# Mutating a minibinder against an ArnR1-like winged helix-turn-helix protein

The target was an ArnR1-like winged helix-turn-helix domain-containing protein from Methanosarcinales.

Target sequence: MRDLIITSNRNYNGDILRKDRSRWEIVQDLLKVTKEEKKVKKTRIMQGAYLDWRNFQRYFVFLLEEGLIENCDSNCYEITKRGEELIRRLDQVDEILNRKV

Starting binder: MSEEEEELIEAIAIFVRVQLFGAVSEGDPDAERKAREHRAISEDFRRELEEARRRGASLAEIIRITRRAARRILAADAQ

Predicted structure:
Amino acid sequence: MRDLIITSNRNYNGDILRKDRSRWEIVQDLLKVTKEEKKVKKTRIMQGAYLDWRNFQRYFVFLLEEGLIENCDSNCYEITKRGEELIRRLDQVDEILNRKV
Amino acid sequence: MSEEEEELIEAIAIFVRVQLFGAVSEGDPDAERKAREHRAISEDFRRELEEARRRGASLAEIIRITRRAARRILAADAQ
């Protein structure tokens, strides 16, 4: 049933084919989703970042261990101060490191 | 050192840890060995970065340290 909805959209087809984002891009997407909603469920973060469960779980644990997101309640998460600082620097880091690394 | 520079340096350090984390899948049969190698690279990088910051190294030098660490990660993954 859900597959029929996906196949009806050209943009979704292109998005499905480019799921090999860089690790850095994936981190950006996860942090952005978490920041926008402030108190967000784990599954919503996964869905908003277009990750399957296995990849998502690895990244999610990493974000928690780095202190970029934190648990605010039994099933909610929010971005930390450190996570917000990182979001502010993402473009600068990309610019520095993408310039002929 | 300025507050802006400190935030950028920390972001660069996180970038390296993102590369280290994502280079090894936990489902990989060699995951534990690769994780150990990556941890060693991470420790060397952190120590080198702290040393550079302590002596007031330029941002350009910090970027060079970062790129060296990234190259080591790629080499370790090629095993």
């Amino acid at each position: 049933m859900r597959d029929l909805i996906i196949t009806s959209n050209r943009n979704y087809n292109g998005d499905i084919l480019r799921k090999d984002r860089s690790r850095w891009e994936i981190v950006q997407d996860l942090l952005k989703v978490t920041k926008e909603e402030k108190k967000v469920k784990k599954t919503r973060i996964m869905q908003g970042a277009y990750l399957d469960w296995r990849n998502f779980q690895r990244y999610f644990v990493f974000l928690l261990e780095e202190g970029l997101i934190e648990n605010c309640d039994s099933n909610c998460y929010e971005i930390t101060k450190r996570g917000e600082e990182l979001i502010r620097r993402l473009d600068q880091v990309d610019e520095i490191l993408n310039r002929k690394v | 050192m300025s507050e802006e520079e400190e935030e950028l340096i920390e972001a660069i350090a996180i970038f390296v840890r993102v590369q280290l984390f994502g280079a090894v899948s936990e489902g990989d049969p060699d995951a534990e060995r690769k994780a150990r190698e990556h941890r060693a690279i991470s420790e060397d990088f952190r120590r080198e970065l702290e040393e550079a910051r302590r002596r007031g190294a330029s941002l350009a030098e910090i970027i060079r340290i970062t790129r060296r660490a990234a190259r080591r990660i790629l080499a370790a993954d090629a095993q």

All structures and binding effects described here were predicted by computation, not measured.

## Step 1: p.Glu26Pro + p.Ile63Val

In the binder, loop residue Glu26 had no stable target contact, while Ile63 in helix 3 rested against target Ile96. Predicted affinity rose, and this variant became the current lead. The smaller Val63 still reached Ile96 and Pro26 made no lasting contact, leaving the gain unexplained.

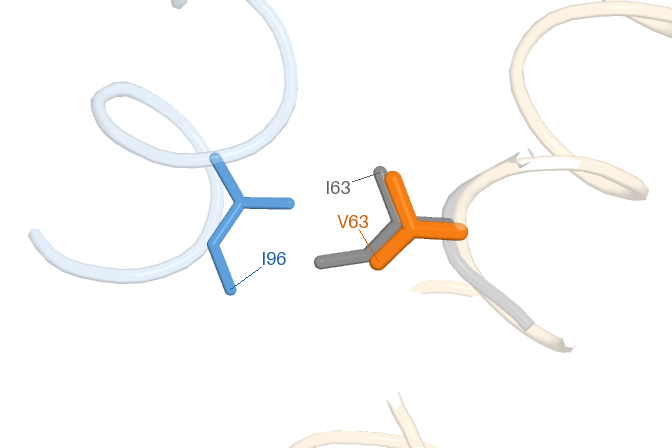
The p.Ile63Val site beside target Ile96, with the old binder overlaid on the new pose (old side chain gray, new orange, target blue). Throughout, dashed lines are the polar contacts of just the one model drawn; the text goes by what most predictions agree on, which may be fewer bonds.

## Step 2: p.Glu7Asp + p.Leu8Tyr + p.Val18Ile + p.Phe21Met

Binder Glu7 formed salt bridges with target Arg88 and Arg89, and Leu8 touched target Gln92 and Ile96. Binder Val18 met target Arg23, Trp24, Val27 and Phe62, while Phe21 covered target Arg58, Tyr59 and Phe62. Predicted affinity fell sharply. No reliable pose emerged, so no single mutation could be blamed.

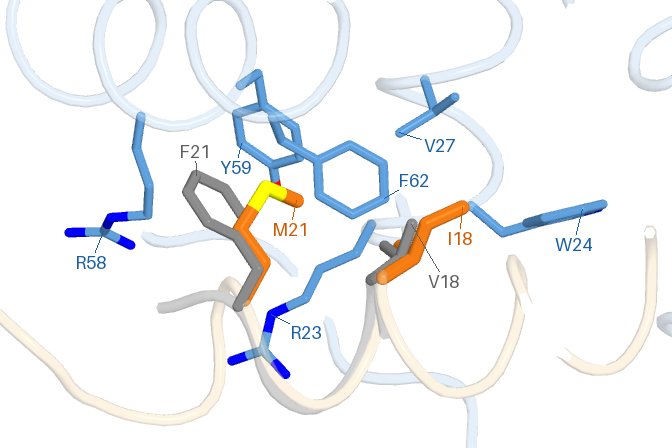
Mutations p.Val18Ile + p.Phe21Met with target Arg23, Trp24, Val27, Arg58, Tyr59 and Phe62.

## Step 3: p.Phe15Leu + p.Gln19Met + p.Phe21Lys + p.Ser25Tyr

Binder Phe15 lay against target Trp24, Val93 and Leu97, and Gln19 shared a backbone hydrogen bond with target Arg23. Phe21 covered its aromatic patch, and Ser25 had no regular partner. The variant greatly underperformed the current lead in silico. Its placement was uncertain, though a lysine near target Arg58 may have been repelled.

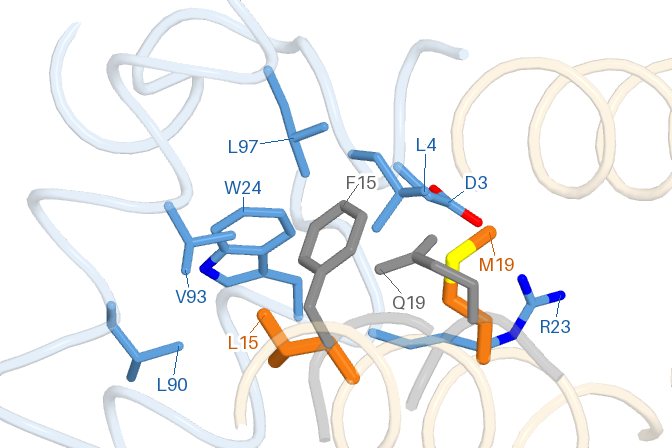
Mutations p.Phe15Leu + p.Gln19Met with target Arg23, Trp24, Val93 and Leu97.

## Step 4: p.Glu4Lys + p.Ala23Val

Binder Glu4 grazed target Arg89, and Ala23 in the loop had no lasting contact. Predicted affinity was much lower. Lys4 and Val23 only brushed target Arg89 and Arg23, respectively, and binder Leu8 lost target Gln92. Charge repulsion or loop crowding may have contributed.

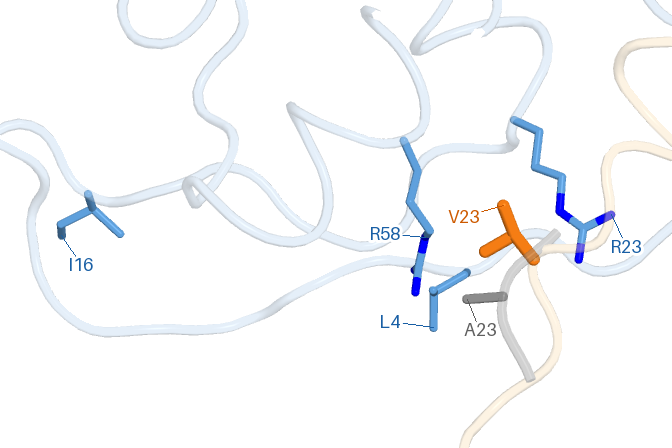
Mutation p.Ala23Val with target Arg23 and Arg58.

## Step 5: p.Glu4Ala + p.Ala11Gln + p.Ala23Val + p.Ile73Val

Binder Ala11 sat against target Arg89, which Glu4 skimmed; Ala23 and Ile73 had no steady partners. A steep fall in predicted affinity followed. Glutamine may have been too large for position 11, but there was no dependable pose to check.

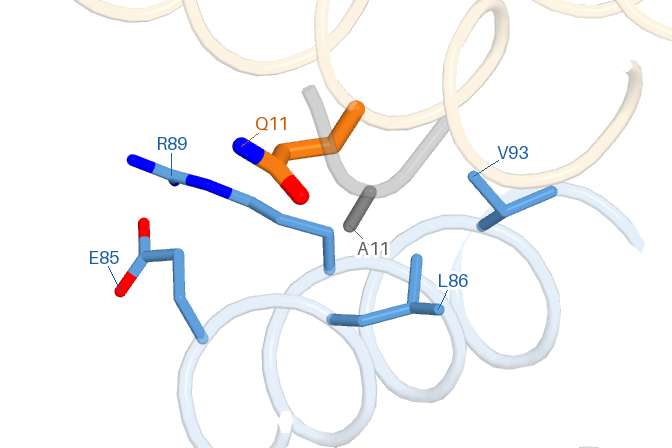
Mutation p.Ala11Gln with target Glu85, Leu86, Arg89 and Val93.

## Step 6: p.Glu4Ile + p.Glu10Gln + p.Phe15Leu + p.Phe21Leu

Binder Glu10 paired with target Arg82, Glu4 grazed target Arg89, and both phenylalanines met aromatic target residues. Predicted affinity was far lower. The binding mode was unresolved; neutralizing the Glu10 salt bridge was one possible cost.

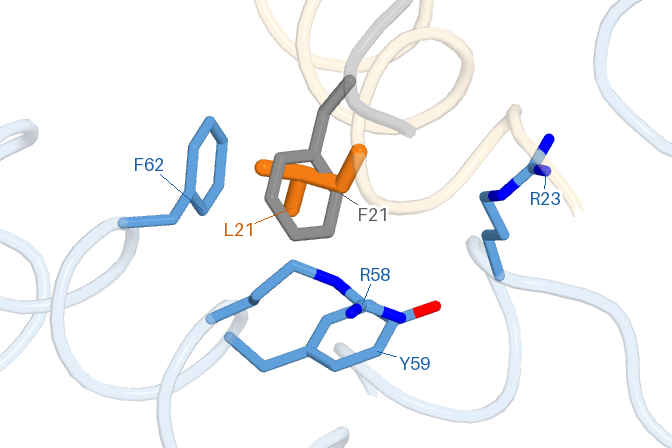
Mutation p.Phe21Leu with target Arg58, Tyr59 and Phe62.

## Step 7: p.Phe15Leu + p.Val18Leu + p.Phe21Pro + p.Ala70Leu

Binder Phe15, Val18 and Phe21 spanned the surface around target Trp24 and Phe62, while Ala70 had no consistent contact. This combination underperformed in silico.

The pose shifted, and binder Leu15 kept only target Trp24. Leu18 gained target Tyr59 and a backbone hydrogen bond with target Arg23, but lost Trp24. Leu70 reached target Leu4. Pro21 held no contacts, and uncovering the aromatic patch plausibly outweighed the gains.

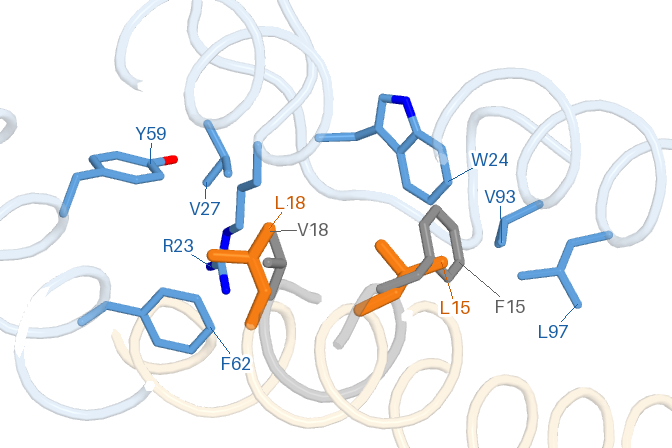
Mutations p.Val18Leu + p.Phe15Leu with target Arg23, Trp24, Tyr59 and Phe62.

## Step 8: p.Ala23Val + p.Asp28Tyr

Neither Ala23 nor Asp28 in the binder's loop steadily touched the target. Predicted affinity fell. Val23 merely skimmed target Arg58 and Tyr28 found no partner, so the contacts offered no explanation.

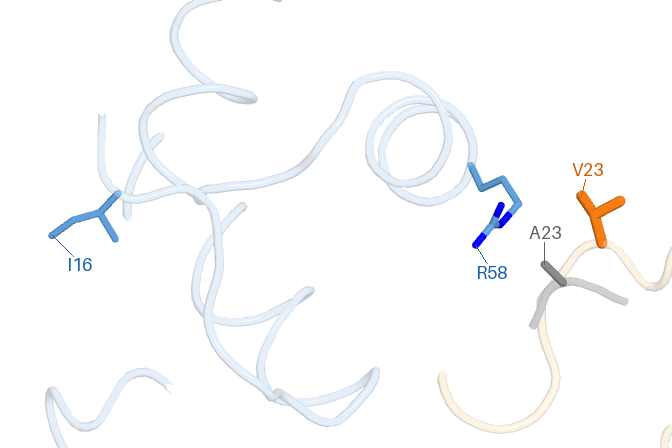
Mutation p.Ala23Val with target Ile16 and Arg58.

## Step 9: p.Phe15Leu + p.Ser25Asn

Binder Phe15 bridged target Trp24, Val93 and Leu97, whereas Ser25 had no fixed partner. The pair underperformed by a wide margin in silico. No trustworthy pose resulted, but the smaller leucine may have left a hydrophobic gap that nothing else filled.

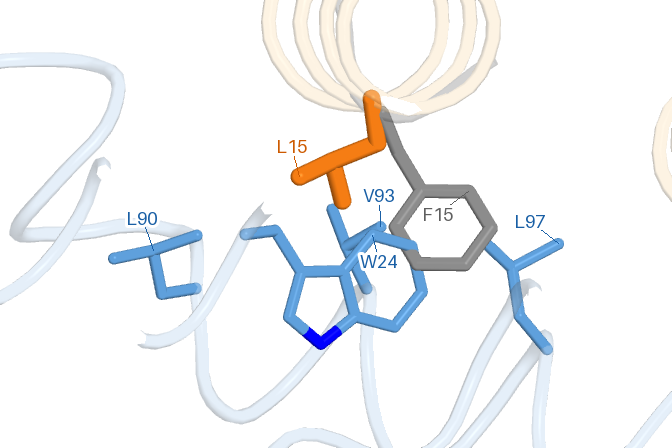
Mutation p.Phe15Leu with target Trp24, Leu90, Val93 and Leu97.

## Step 10: p.Leu8Ile + p.Arg17Val + p.Phe21Gly + p.Arg67Glu

Binder Arg17 formed a salt bridge with target Glu66, and Arg67 hydrogen-bonded to the backbone of target Ile96. Leu8 also touched Ile96, and Phe21 covered target Tyr59 and Phe62. Predicted affinity fell heavily. The pose was indeterminate, perhaps because polar links and nonpolar surface were removed together.

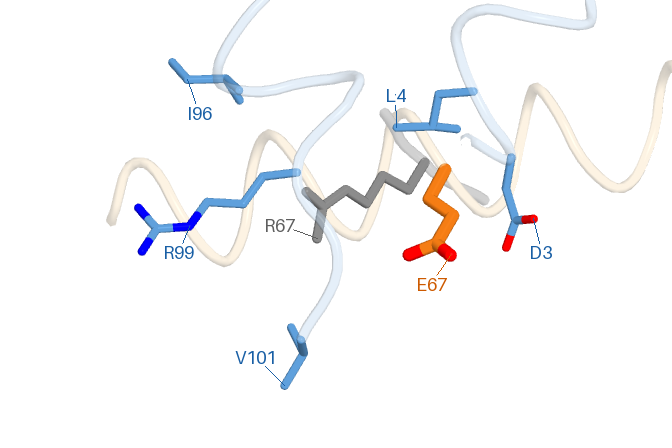
Mutation p.Arg67Glu, overlaid on the earlier design's pose, with target Ile96, Arg99 and Val101.

## Step 11: p.Val18Trp + p.Leu74Gly

Binder Val18 nestled among target Arg23, Trp24, Val27 and Phe62; Leu74 had no stable target contact. Predicted affinity was lower. Trp18 added target Tyr59, but the pose moved, with binder Phe21 losing Tyr59 and Arg17 losing Phe62. Tryptophan may have crowded its neighbors, or glycine weakened helix 3.

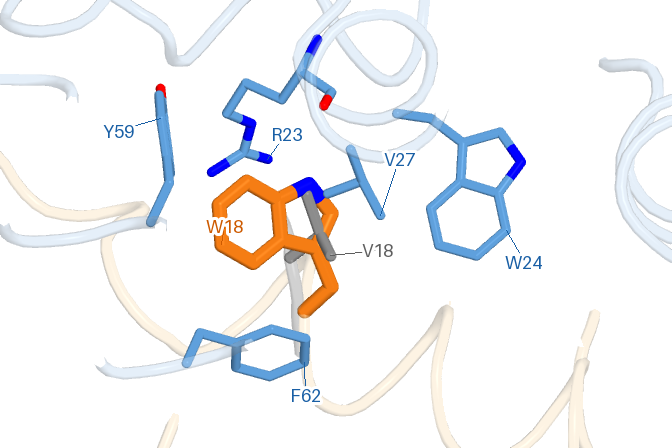
Mutation p.Val18Trp with target Arg23, Trp24, Val27, Tyr59 and Phe62.

## Step 12: p.Ser25Glu + p.Ala70Leu

Binder Ser25 and Ala70 both lacked persistent target contacts. The variant outperformed the current lead in silico and replaced it. Neither new residue found a steady partner, although binder Glu4 settled against target Arg89. Attraction to nearby positive charge or firmer packing within the binder might have helped.

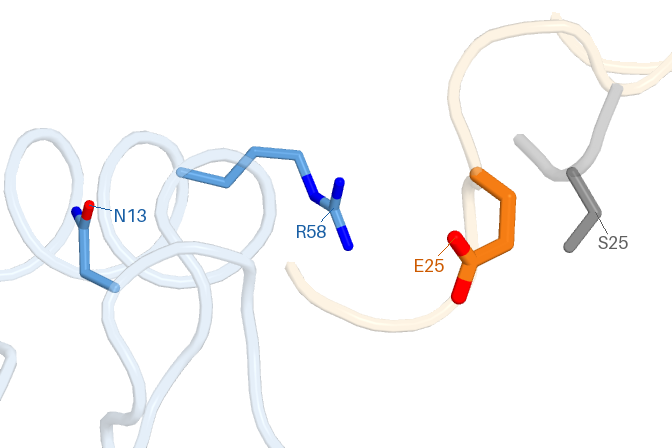
Mutation p.Ser25Glu with target Asn13 and Arg58.

## Step 13: p.Leu8His + p.Ala23Glu

Binder Leu8 leaned on target Gln92 and Ile96, and Ala23 now grazed target Arg23. Predicted affinity was markedly lower. His8 hydrogen-bonded to target Arg89 and Gln92, while Glu23 only skimmed target Arg23 and Arg58. Binder Glu4, Glu7 and Glu10 each lost a packing contact, suggesting that the new bonds came at the expense of helix 1's fit.

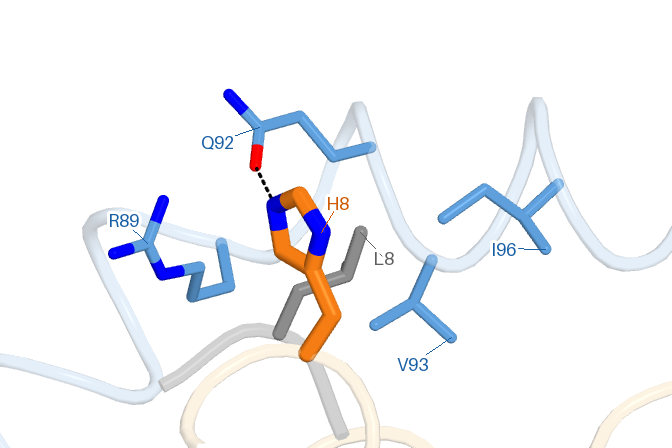
Mutation p.Leu8His with target Arg89, Gln92, Val93 and Ile96.

## Step 14: p.Glu4Asp + p.Arg17Tyr + p.Phe21Leu + p.Arg67Tyr

Binder Glu4 touched target Arg89, Arg17 paired with target Glu66, Phe21 covered its patch, and Arg67 bonded to target Ile96's backbone. Predicted affinity was essentially unchanged, and the current lead stayed.

Binder Asp4 gained a salt bridge to Arg89, while Tyr17 kept its packing but lost the bridge to Glu66. Leu21 retained target Tyr59 and Phe62, and Tyr67 hydrogen-bonded to the target backbone at Ile96 and Leu97. Gains and losses may have cancelled.

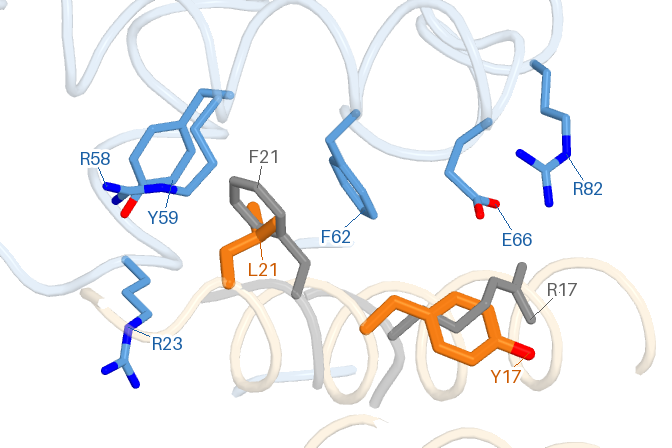
Mutations p.Phe21Leu + p.Arg17Tyr with target Tyr59, Phe62, Glu66 and Arg82.

## Step 15: p.Ile12Phe + p.Phe15Leu + p.Val18Leu + p.Pro26Glu

Binder Ile12 touched only target Leu97, Phe15 and Val18 flanked target Trp24, and Pro26 had no regular partner. Predicted affinity rose, making this the current lead.

Binder Phe12 spread across target Val93, Ile96 and Leu97, apparently covering what Leu15, now touching only Trp24, had vacated. Leu18 added target Tyr59 and a backbone hydrogen bond with target Arg23, while the restored Glu26 made no steady contact. Unlike step 7, this variant enlarged position 12 and kept Phe21, which may explain the difference.

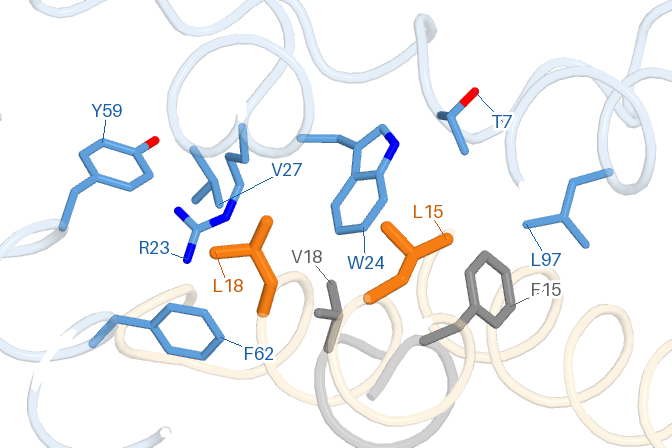
Mutations p.Val18Leu + p.Phe15Leu with target Arg23, Trp24, Val27, Tyr59 and Phe62.

## Step 16: p.Phe12Leu + p.Glu26Pro

Binder Phe12 contacted target Val93, Ile96 and Leu97; Glu26 had no lasting partner. Predicted affinity held about level, and the current lead was kept. Leu12 lost Ile96 but retained the other two, and Pro26 stayed unengaged. Hydrophobic coverage seemed to matter more here than an aromatic ring.

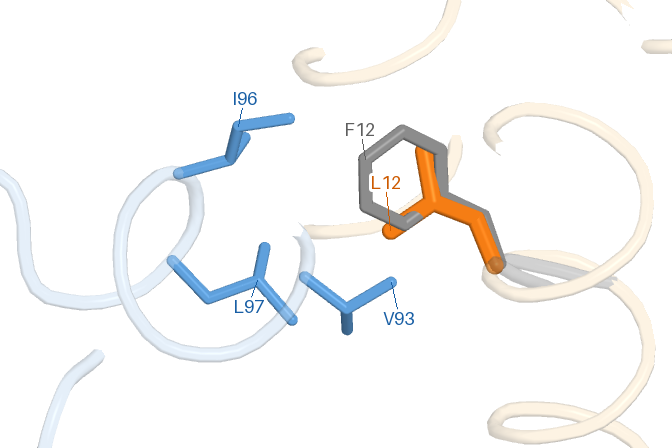
Mutation p.Phe12Leu with target Val93, Ile96 and Leu97.

## The resulting design

The best design came from step 15 and far outperformed the start in silico, with a confidently modelled interface. It carried p.Ile12Phe + p.Phe15Leu + p.Val18Leu + p.Ser25Glu + p.Ile63Val + p.Ala70Leu.

Final binder: MSEEEEELIEAFAILVRLQLFGAVEEGDPDAERKAREHRAISEDFRRELEEARRRGASLAEIVRITRRALRRILAADAQ

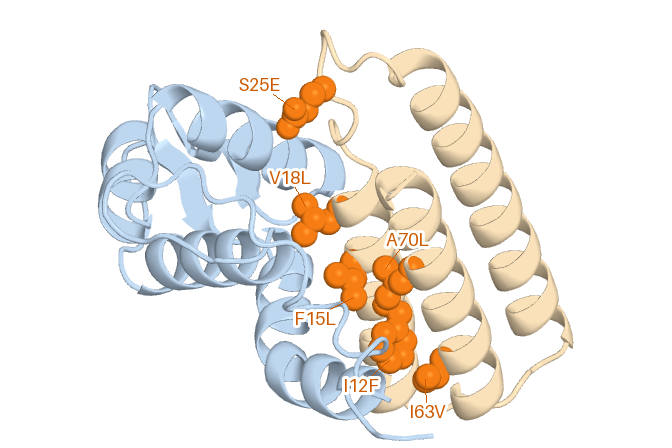
The final complex, with the target pale blue, the binder pale orange and side chains differing from the start as orange spheres.

The predictions favored a hydrophobic face on helix 1. Binder Leu8 and Phe12 (or Leu12) covered the target surface from Gln92 to Leu97, Ile14 met target Leu68 and Leu86, and Leu15 and Leu18 met target Trp24. Loop position 21 suited phenylalanine, or possibly leucine, against target Phe62.

Around this core, they favored acidic binder residues at 4, 7 and 10 facing target Arg82, Arg88 and Arg89. Binder Arg17 paired with target Glu66, and position 67 supplied a hydrogen-bond donor to the target backbone.

Because mutations always came in groups, the cautions remained tentative. The predictions disfavored binder variants that reversed the charge at 4, enlarged Ala23, placed tryptophan at 18, put glycine, proline or lysine at 21, or shrank Phe15 without compensating hydrophobic coverage nearby.